# Substitutions in a minibinder against a KARI Rossmann domain protein

The target is a KARI N-terminal Rossmann domain-containing protein from Methanomicrobium.

Target sequence: MINRDVLSDYFAQNCGGRIAGVIGYGAEGAVCAECLRGAGINAVVGVRPGPSWERASTAGFEVYFISDAVAMSDIVLITHPPAIFEAIFPRFVRPFLRAGQELWFLDSNCLLLLHPDCPRRDEFALPEGVKIRIVGTDDFC

Starting binder sequence: FSEKLEALMIELMEDVEDPYGDGLTPKEFVAAFAEFVLERGPKENIPELLSALESYFKNFLEKFKKQGRSEFAIREAEELLEAAREAKRKYG

Here is the predicted structure of the unmutated complex.
Amino acid sequence: MINRDVLSDYFAQNCGGRIAGVIGYGAEGAVCAECLRGAGINAVVGVRPGPSWERASTAGFEVYFISDAVAMSDIVLITHPPAIFEAIFPRFVRPFLRAGQELWFLDSNCLLLLHPDCPRRDEFALPEGVKIRIVGTDDFC
Amino acid sequence: FSEKLEALMIELMEDVEDPYGDGLTPKEFVAAFAEFVLERGPKENIPELLSALESYFKNFLEKFKKQGRSEFAIREAEELLEAAREAKRKYG
């Protein structure tokens, strides 16, 4: 996702009145967090203690450990590539998801891990009532 | 704490930020930082830098406890601190 104005407009149209948890604060996570804030959306950042935490905090975001950010958010925005998503989801994300949340992805290849035929499907099965969206689309998956 | 640790943490963030930062175990993350410090840090200050890393994670653990953060967050902070202590024993 490259164009910041388009992304900010997308977030303004789809996230209003809710808390967005930006999971990950790499280059793409930082752009997402900035665009959410620019759109007037209440955004928090979920990362581990360390360099990403310090960068996000210095940029002025409220920063929490990943599982805390997931639990407090209405929209859980995964900004990691598939390999990192695979590592963090069973430990830090799935156990804290609840009905009514939306799980959003920047990288649609993460959805391959959610497929019913995936060998690790039990670790990646979503709780009932959690909807999936790919950033930039108008419909849930 | 030192200005050198801060500068090296900024460089680390640029070098390892994208692929595996949050996906690493505490031991893997601290090992990546220790290897980065050994590779690019001032050799005469490596023990001081490892002690600063230990202090950094000790402060996070204390902050999480004072703030009443989740037990899961506190365990992660404890594992990071222990990993930093192991690195200090190994390379200090």

All structures and binding effects described here are predicted by computation, and none has been measured.

## Binder helices facing target residues 48 to 68

Trial 1 makes the substitution E76L in helix 4 of the starting binder, where the glutamate forms a salt bridge with target R48 and rests against target F65. The change is predicted to impair binding, so the starting sequence remains the working design. The variant cannot be placed reliably on the target, probably because leucine offers no charge to pair with the arginine.

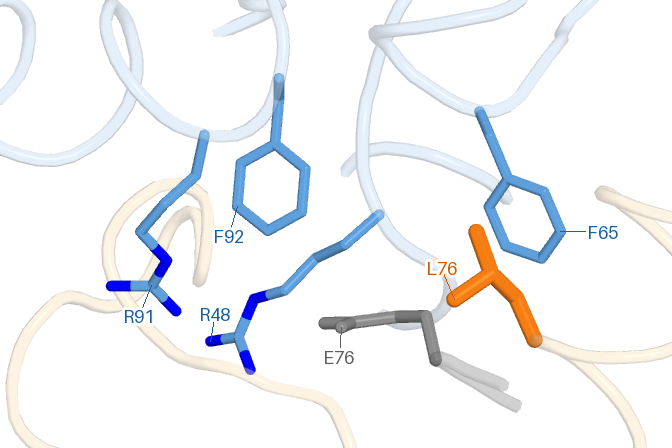
Binder substitution E76L, with the old side chain in gray, the new one in orange, and target R48, F65, R91 and F92 in blue. The close-ups each come from a single predicted structure, whose polar contacts are dashed; the discussion ignores those that don't recur across predictions.

Trial 2 tests Y56K in binder helix 3. The tyrosine lies against target G50 and E54, hydrogen bonding to the backbone of the first and to the second. Lysine is predicted to impair binding severely, and no dependable bound arrangement emerges. Although it could in principle pair with target E54, a flexible chain seems a poor replacement for a ring that both packs and positions a hydroxyl.

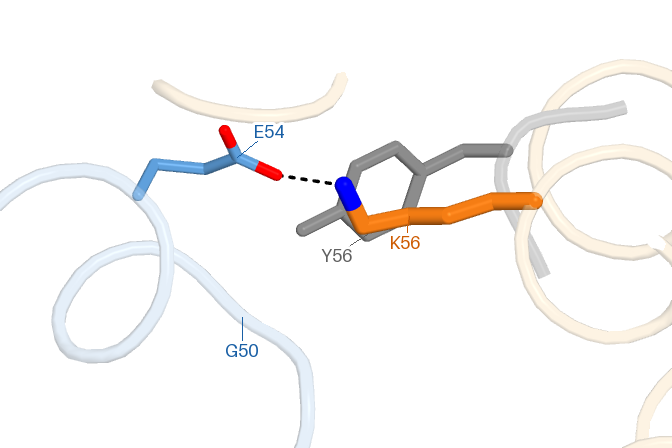
Binder Y56K beside target G50 and E54.

Trial 3 returns to the binder glutamate that contacts target R48 and F65, this time with E76Y. This is predicted to impair binding greatly, and the new contacts are uncertain. Since neither leucine nor tyrosine makes up for glutamate, the negative charge appears to matter more than added nonpolar surface.

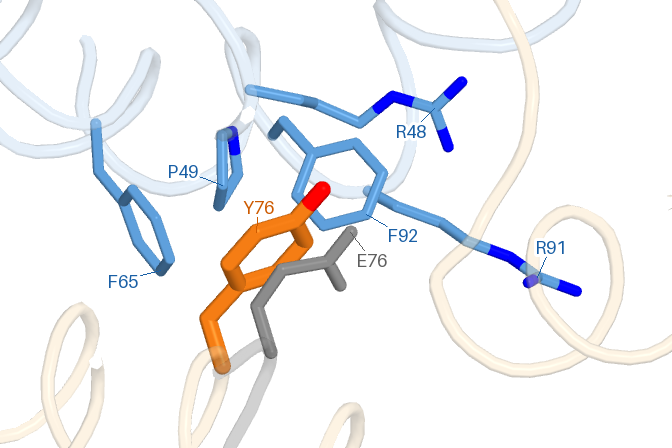
Binder E76Y with target R48, P49, F65, R91 and F92.

In trial 4, K27S replaces a lysine of binder helix 2 that has no persistent contact with the target. The substitution is predicted to improve binding and enters the working design. Serine makes no lasting contact either, although binder M9 now meets target P51. Any benefit is presumably indirect, as contacts at position 27 do not explain it.

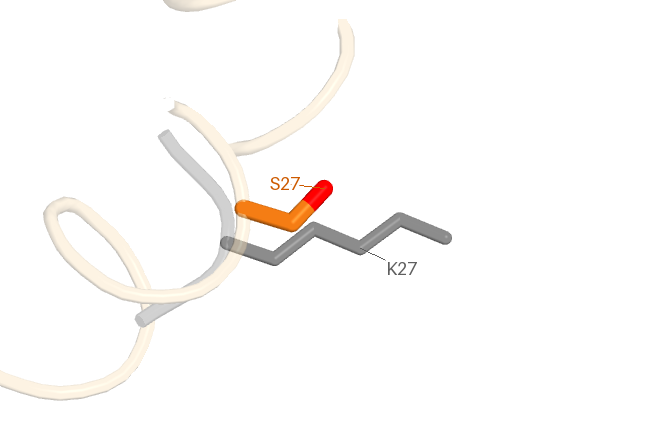
Binder K27S, with no target residue near enough to draw.

Trial 5 alters the neighboring binder residue with P26Y, where proline only grazes target R48 and R91. Tyrosine is predicted to impair binding sharply, leaving the complex poorly defined. Its ring may be too large for the space, or proline may be needed to shape the start of helix 2.

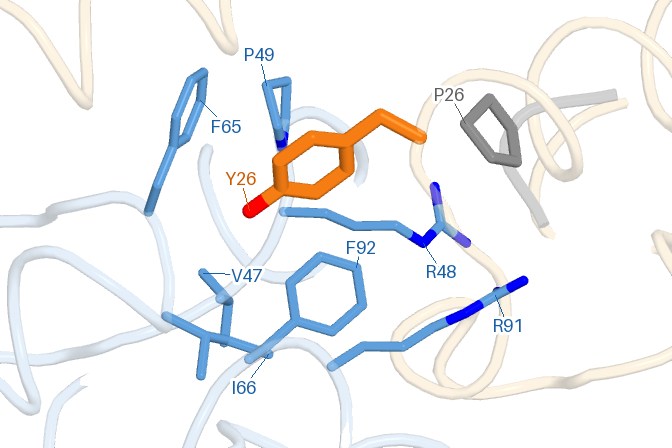
Binder P26Y with target V47, R48, P49, F65, I66, R91 and F92.

Trial 6 introduces F29H in the same binder helix, at a phenylalanine that leans on target R48. The exchange is predicted to impair binding strongly. Histidine hydrogen bonds to the backbone of target P49, and binder F60, F64 and L80 gain contact with target F65. However, binder M9 leaves target P51 and binder F64 leaves target P49. A polar ring may disturb the binder's hydrophobic packing at a cost the new contacts do not repay.

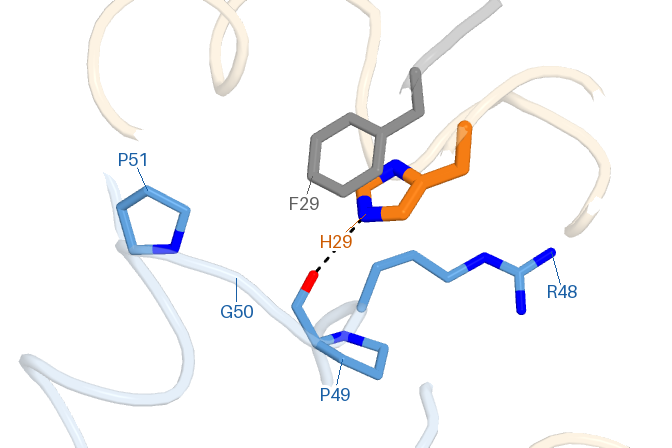
Binder F29H near target R48, P49, G50 and P51.

Trial 7 makes S70D in the binder loop before helix 4, where serine hydrogen bonds to target D68. Aspartate is predicted to impair binding greatly. No reliable placement is found, but the chemistry suggests a cause: a hydrogen bond donor gives way to a negative charge facing another carboxylate.

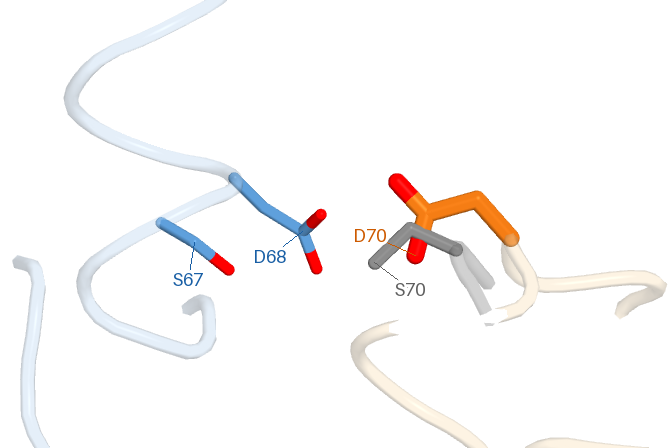
Binder S70D opposite target S67 and D68.

In trial 8, L80V shortens a side chain of binder helix 4 that sits against target R48 and P49. The change is predicted to impair binding severely, and the variant's position on the target is uncertain. Valine probably lacks the necessary reach, and its beta branching is also less suited to a helix.

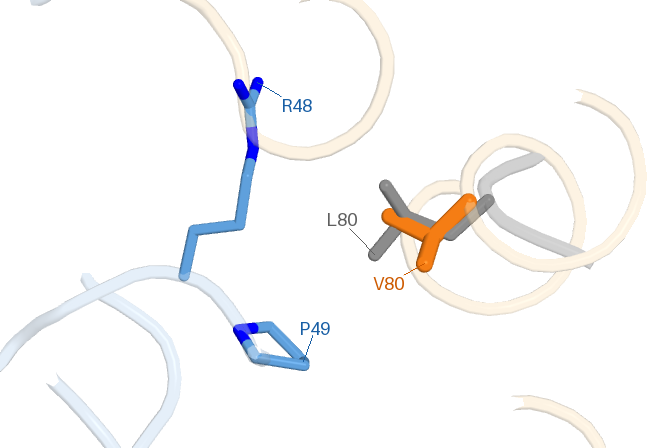
Binder L80V, overlaid on the earlier design's pose, with target R48 and P49.

## The binder's first loop and helix 3

Trial 9 tests D22S in the loop after binder helix 1. The aspartate contacts target I66 and H80 and hydrogen bonds to both that histidine and the backbone of target R48. Serine is predicted to impair binding strongly, with no trustworthy bound model. A short, neutral side chain likely cannot engage these polar groups as a carboxylate does.

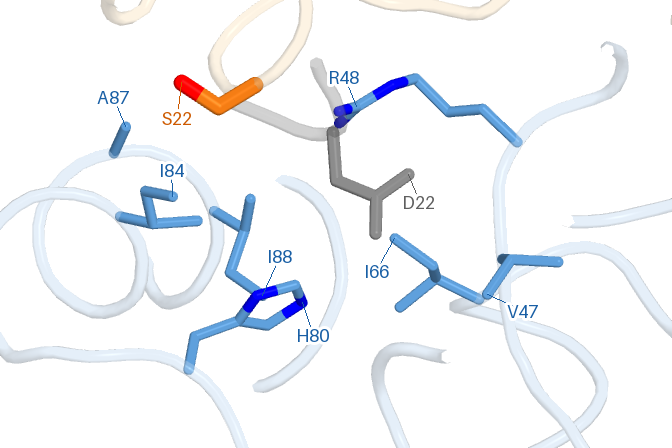
Binder D22S among target V47, R48, I66, H80, I84, A87 and I88.

Trial 10 applies D22E to the same binder aspartate, with its contacts to target R48, I66 and H80. Glutamate is predicted to improve binding, and it joins K27S in the working design. It keeps the hydrogen bond to the target R48 backbone and lies along target V47, R48 and I66, although this model lacks the bond to target H80. The extra methylene plausibly adds packing while preserving the charge.

Helix 1 contacts shift as well. Binder I10 meets target E54, while binder V16 touches target P51 and bonds through its backbone to target R55. Binder M9 and M13 lose contact with target P51 and R55, respectively.

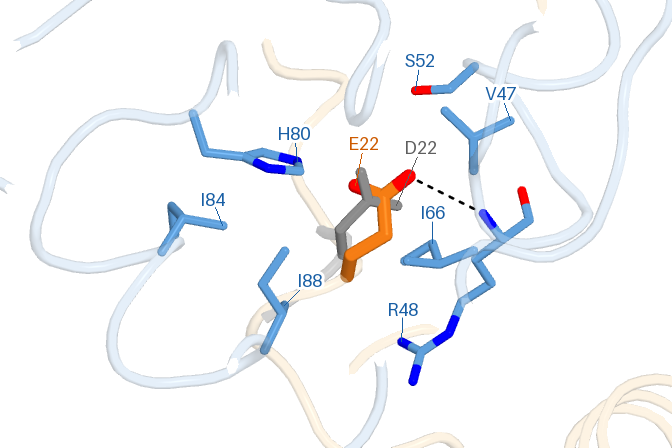
Binder D22E among target V47, R48, S52, I66, H80, I84 and I88.

Trial 11 places Q67E in binder helix 3, at a glutamine that does not consistently reach the target. This is predicted to improve binding greatly and is carried forward. The glutamate has no stable target partner either, and the differences appear in helix 1. Binder E14 and E17 now rest on target P51, and binder E14 forms a salt bridge with target R55, while the recently gained contacts of binder I10 and V16 disappear. A longer-range electrostatic effect is possible, but the contacts do not show how position 67 acts.

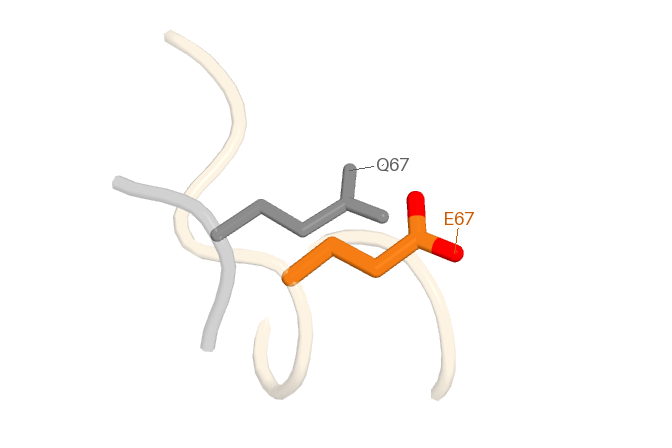
Binder Q67E, with no target residue within drawing range.

Trial 12 makes F57L, also in binder helix 3, where the ring only brushes target P49. Leucine is predicted to impair binding severely. It keeps that marginal contact, but binder E17 loses target P51 and R55, and binder E22 loses its bond to the target R48 backbone. New contacts join binder I10, G21 and F64 to target P51, R48 and F65, respectively. Such scattered changes suggest that the phenylalanine supports the binder's own fold.

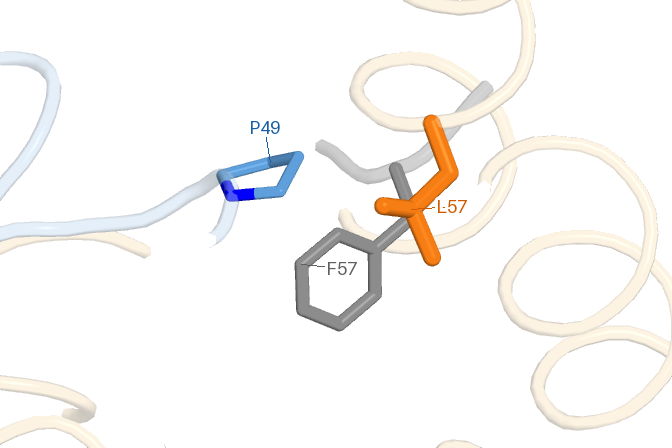
Binder F57L next to target P49.

## Binder helix 1, the adjoining loop and helix 4

In trial 13, E17D shortens a glutamate of binder helix 1 that touches target P51, hydrogen bonds to the backbone of target S52 and pairs with target R55. The substitution is predicted to impair binding greatly. Aspartate loses these partners and merely skims target I84. Binder E22 also loses a hydrogen bond it has by now formed with target H80, while the backbone of binder G21 gains one to target R48. With charge unchanged, reach is the likely difference, perhaps compounded by aspartate's lower helix propensity.

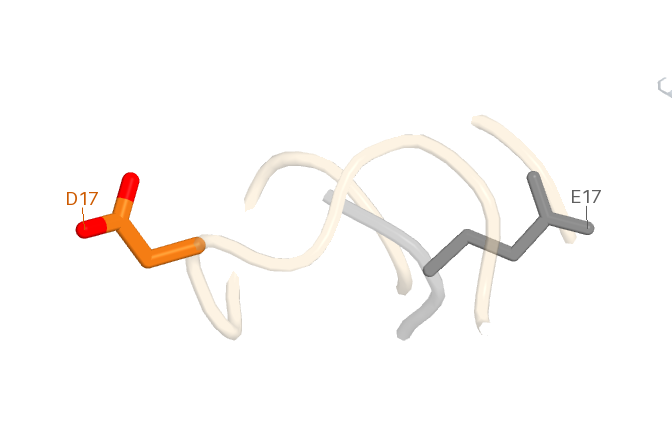
Binder E17D, with the old binder overlaid on the new pose and no target residue close enough to draw.

Trial 14 introduces P19I in binder helix 1, at a proline in faint contact with target I84. Isoleucine is predicted to improve binding and becomes part of the working design. Its own contact remains just as faint. Binder I10 gains target P51 and binder E17 adds a hydrogen bond to target S52, while binder E22 gives up its bond to the target R48 backbone. Removing proline's backbone constraint may let helix 1 settle more favorably.

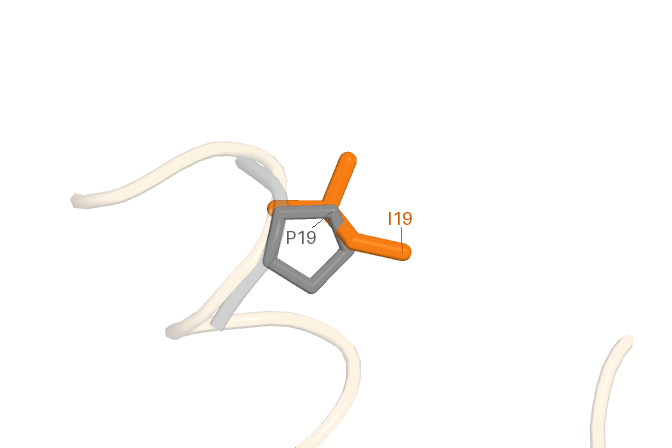
Binder P19I, with no target residue near enough to appear.

Trial 15 tests F72L in binder helix 4, where phenylalanine lies against target F65 and F96. Predicted binding is essentially unchanged, and the working design keeps phenylalanine. Leucine touches the same partners, suggesting that this patch needs hydrophobic bulk but not necessarily an aromatic ring.

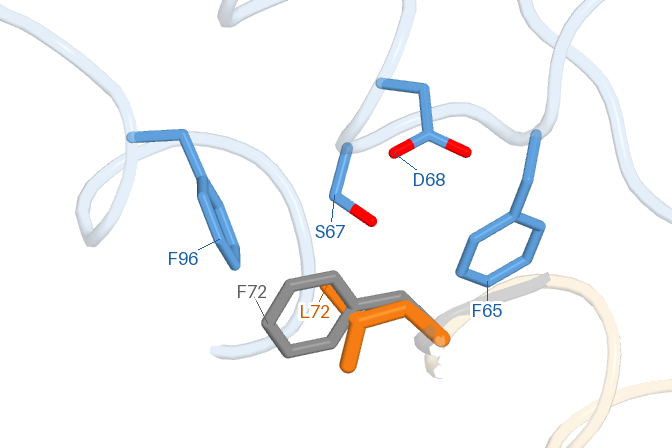
Binder F72L with target F65, S67, D68 and F96.

Trial 16 makes E22V at the binder loop glutamate, which now contacts target V47, R48 and I66 and hydrogen bonds to target H80. Valine is predicted to impair binding strongly. It engages target R48 only through its own backbone, and binder E17 loses its packing and backbone hydrogen bond with target S52 and its salt bridge with target R55. The carboxylate may therefore help hold both the loop and the adjoining helix in place.

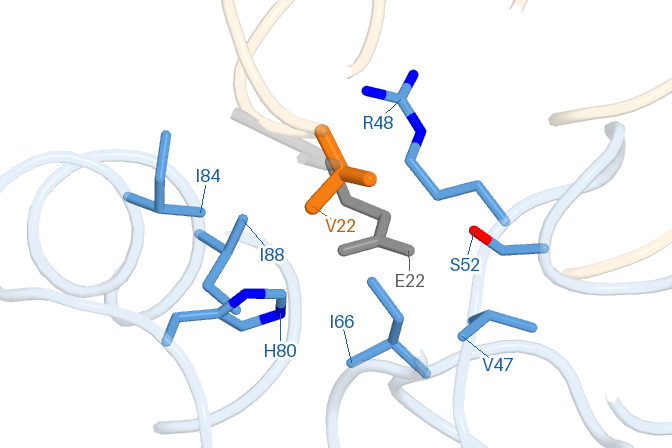
Binder E22V among target V47, R48, S52, I66, H80, I84 and I88.

Trial 17 applies E22I to the same binder glutamate, beside target V47, R48, I66 and H80. The change is predicted to impair binding severely. Isoleucine touches target H80 and I84 and bonds through its backbone to target R48, but binder E17 loses contacts with target P51 and S52. Taken with serine and valine, this points to a need for an acidic side chain that nonpolar packing does not meet.

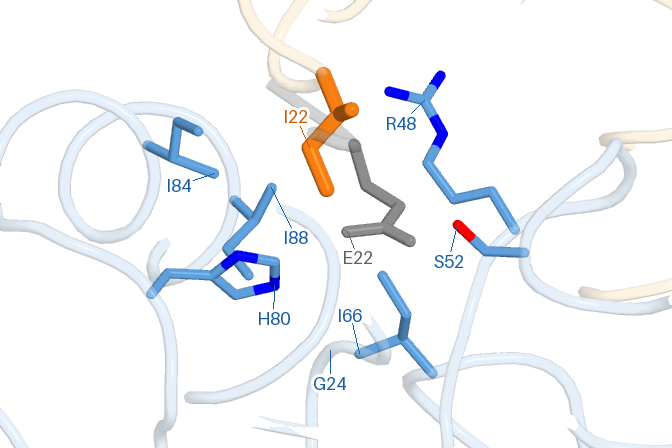
Binder E22I among target G24, R48, S52, I66, H80, I84 and I88.

## The interface as a whole

The best design overall carries P19I/D22E/K27S/Q67E. Together these substitutions are predicted to improve binding greatly over the starting design, and the interface is modelled with confidence.

Final binder sequence: FSEKLEALMIELMEDVEDIYGEGLTPSEFVAAFAEFVLERGPKENIPELLSALESYFKNFLEKFKKEGRSEFAIREAEELLEAAREAKRKYG

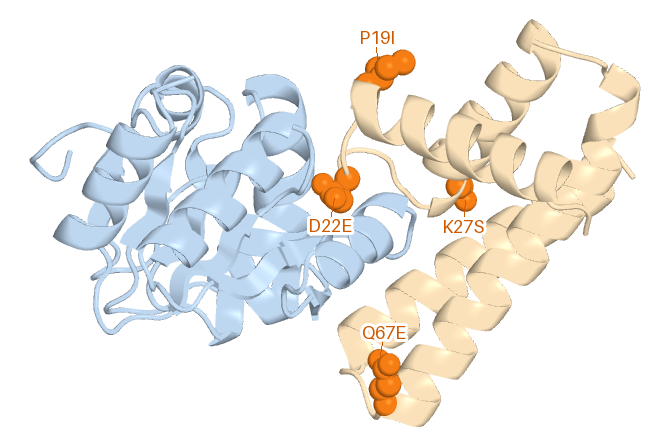
The whole final complex, with the target in pale blue, the binder in pale orange and the side chains that differ from the start as orange spheres.

The predictions favor a binder that covers target residues 48 to 55 with hydrophobic side chains and well-placed acids. Glutamate is preferred at binder position 76 for target R48, at position 22 for target H80 and nearby packing, and at position 17 for target S52 and R55, an arginine that binder E14 also engages. Binder Y56 supplies a ring and a hydroxyl to target G50 and E54, and binder S70 offers a neutral hydrogen bonding partner to target D68. Binder L80 covers target P49, as do binder F60 and F64, which also meet target W53 but are untested by substitution. Binder position 72 accepts either phenylalanine or leucine against target F65 and F96.

The predictions also favor binder I19, S27 and E67, apparently through indirect effects. They disfavor removing the acids at binder positions 22 and 76, shortening positions 17 and 80, placing an acid at position 70, and replacing the tyrosine at position 56 with lysine. They likewise favor retaining binder P26, F29 and F57, which touch the target only modestly but may maintain the shape that presents the other side chains.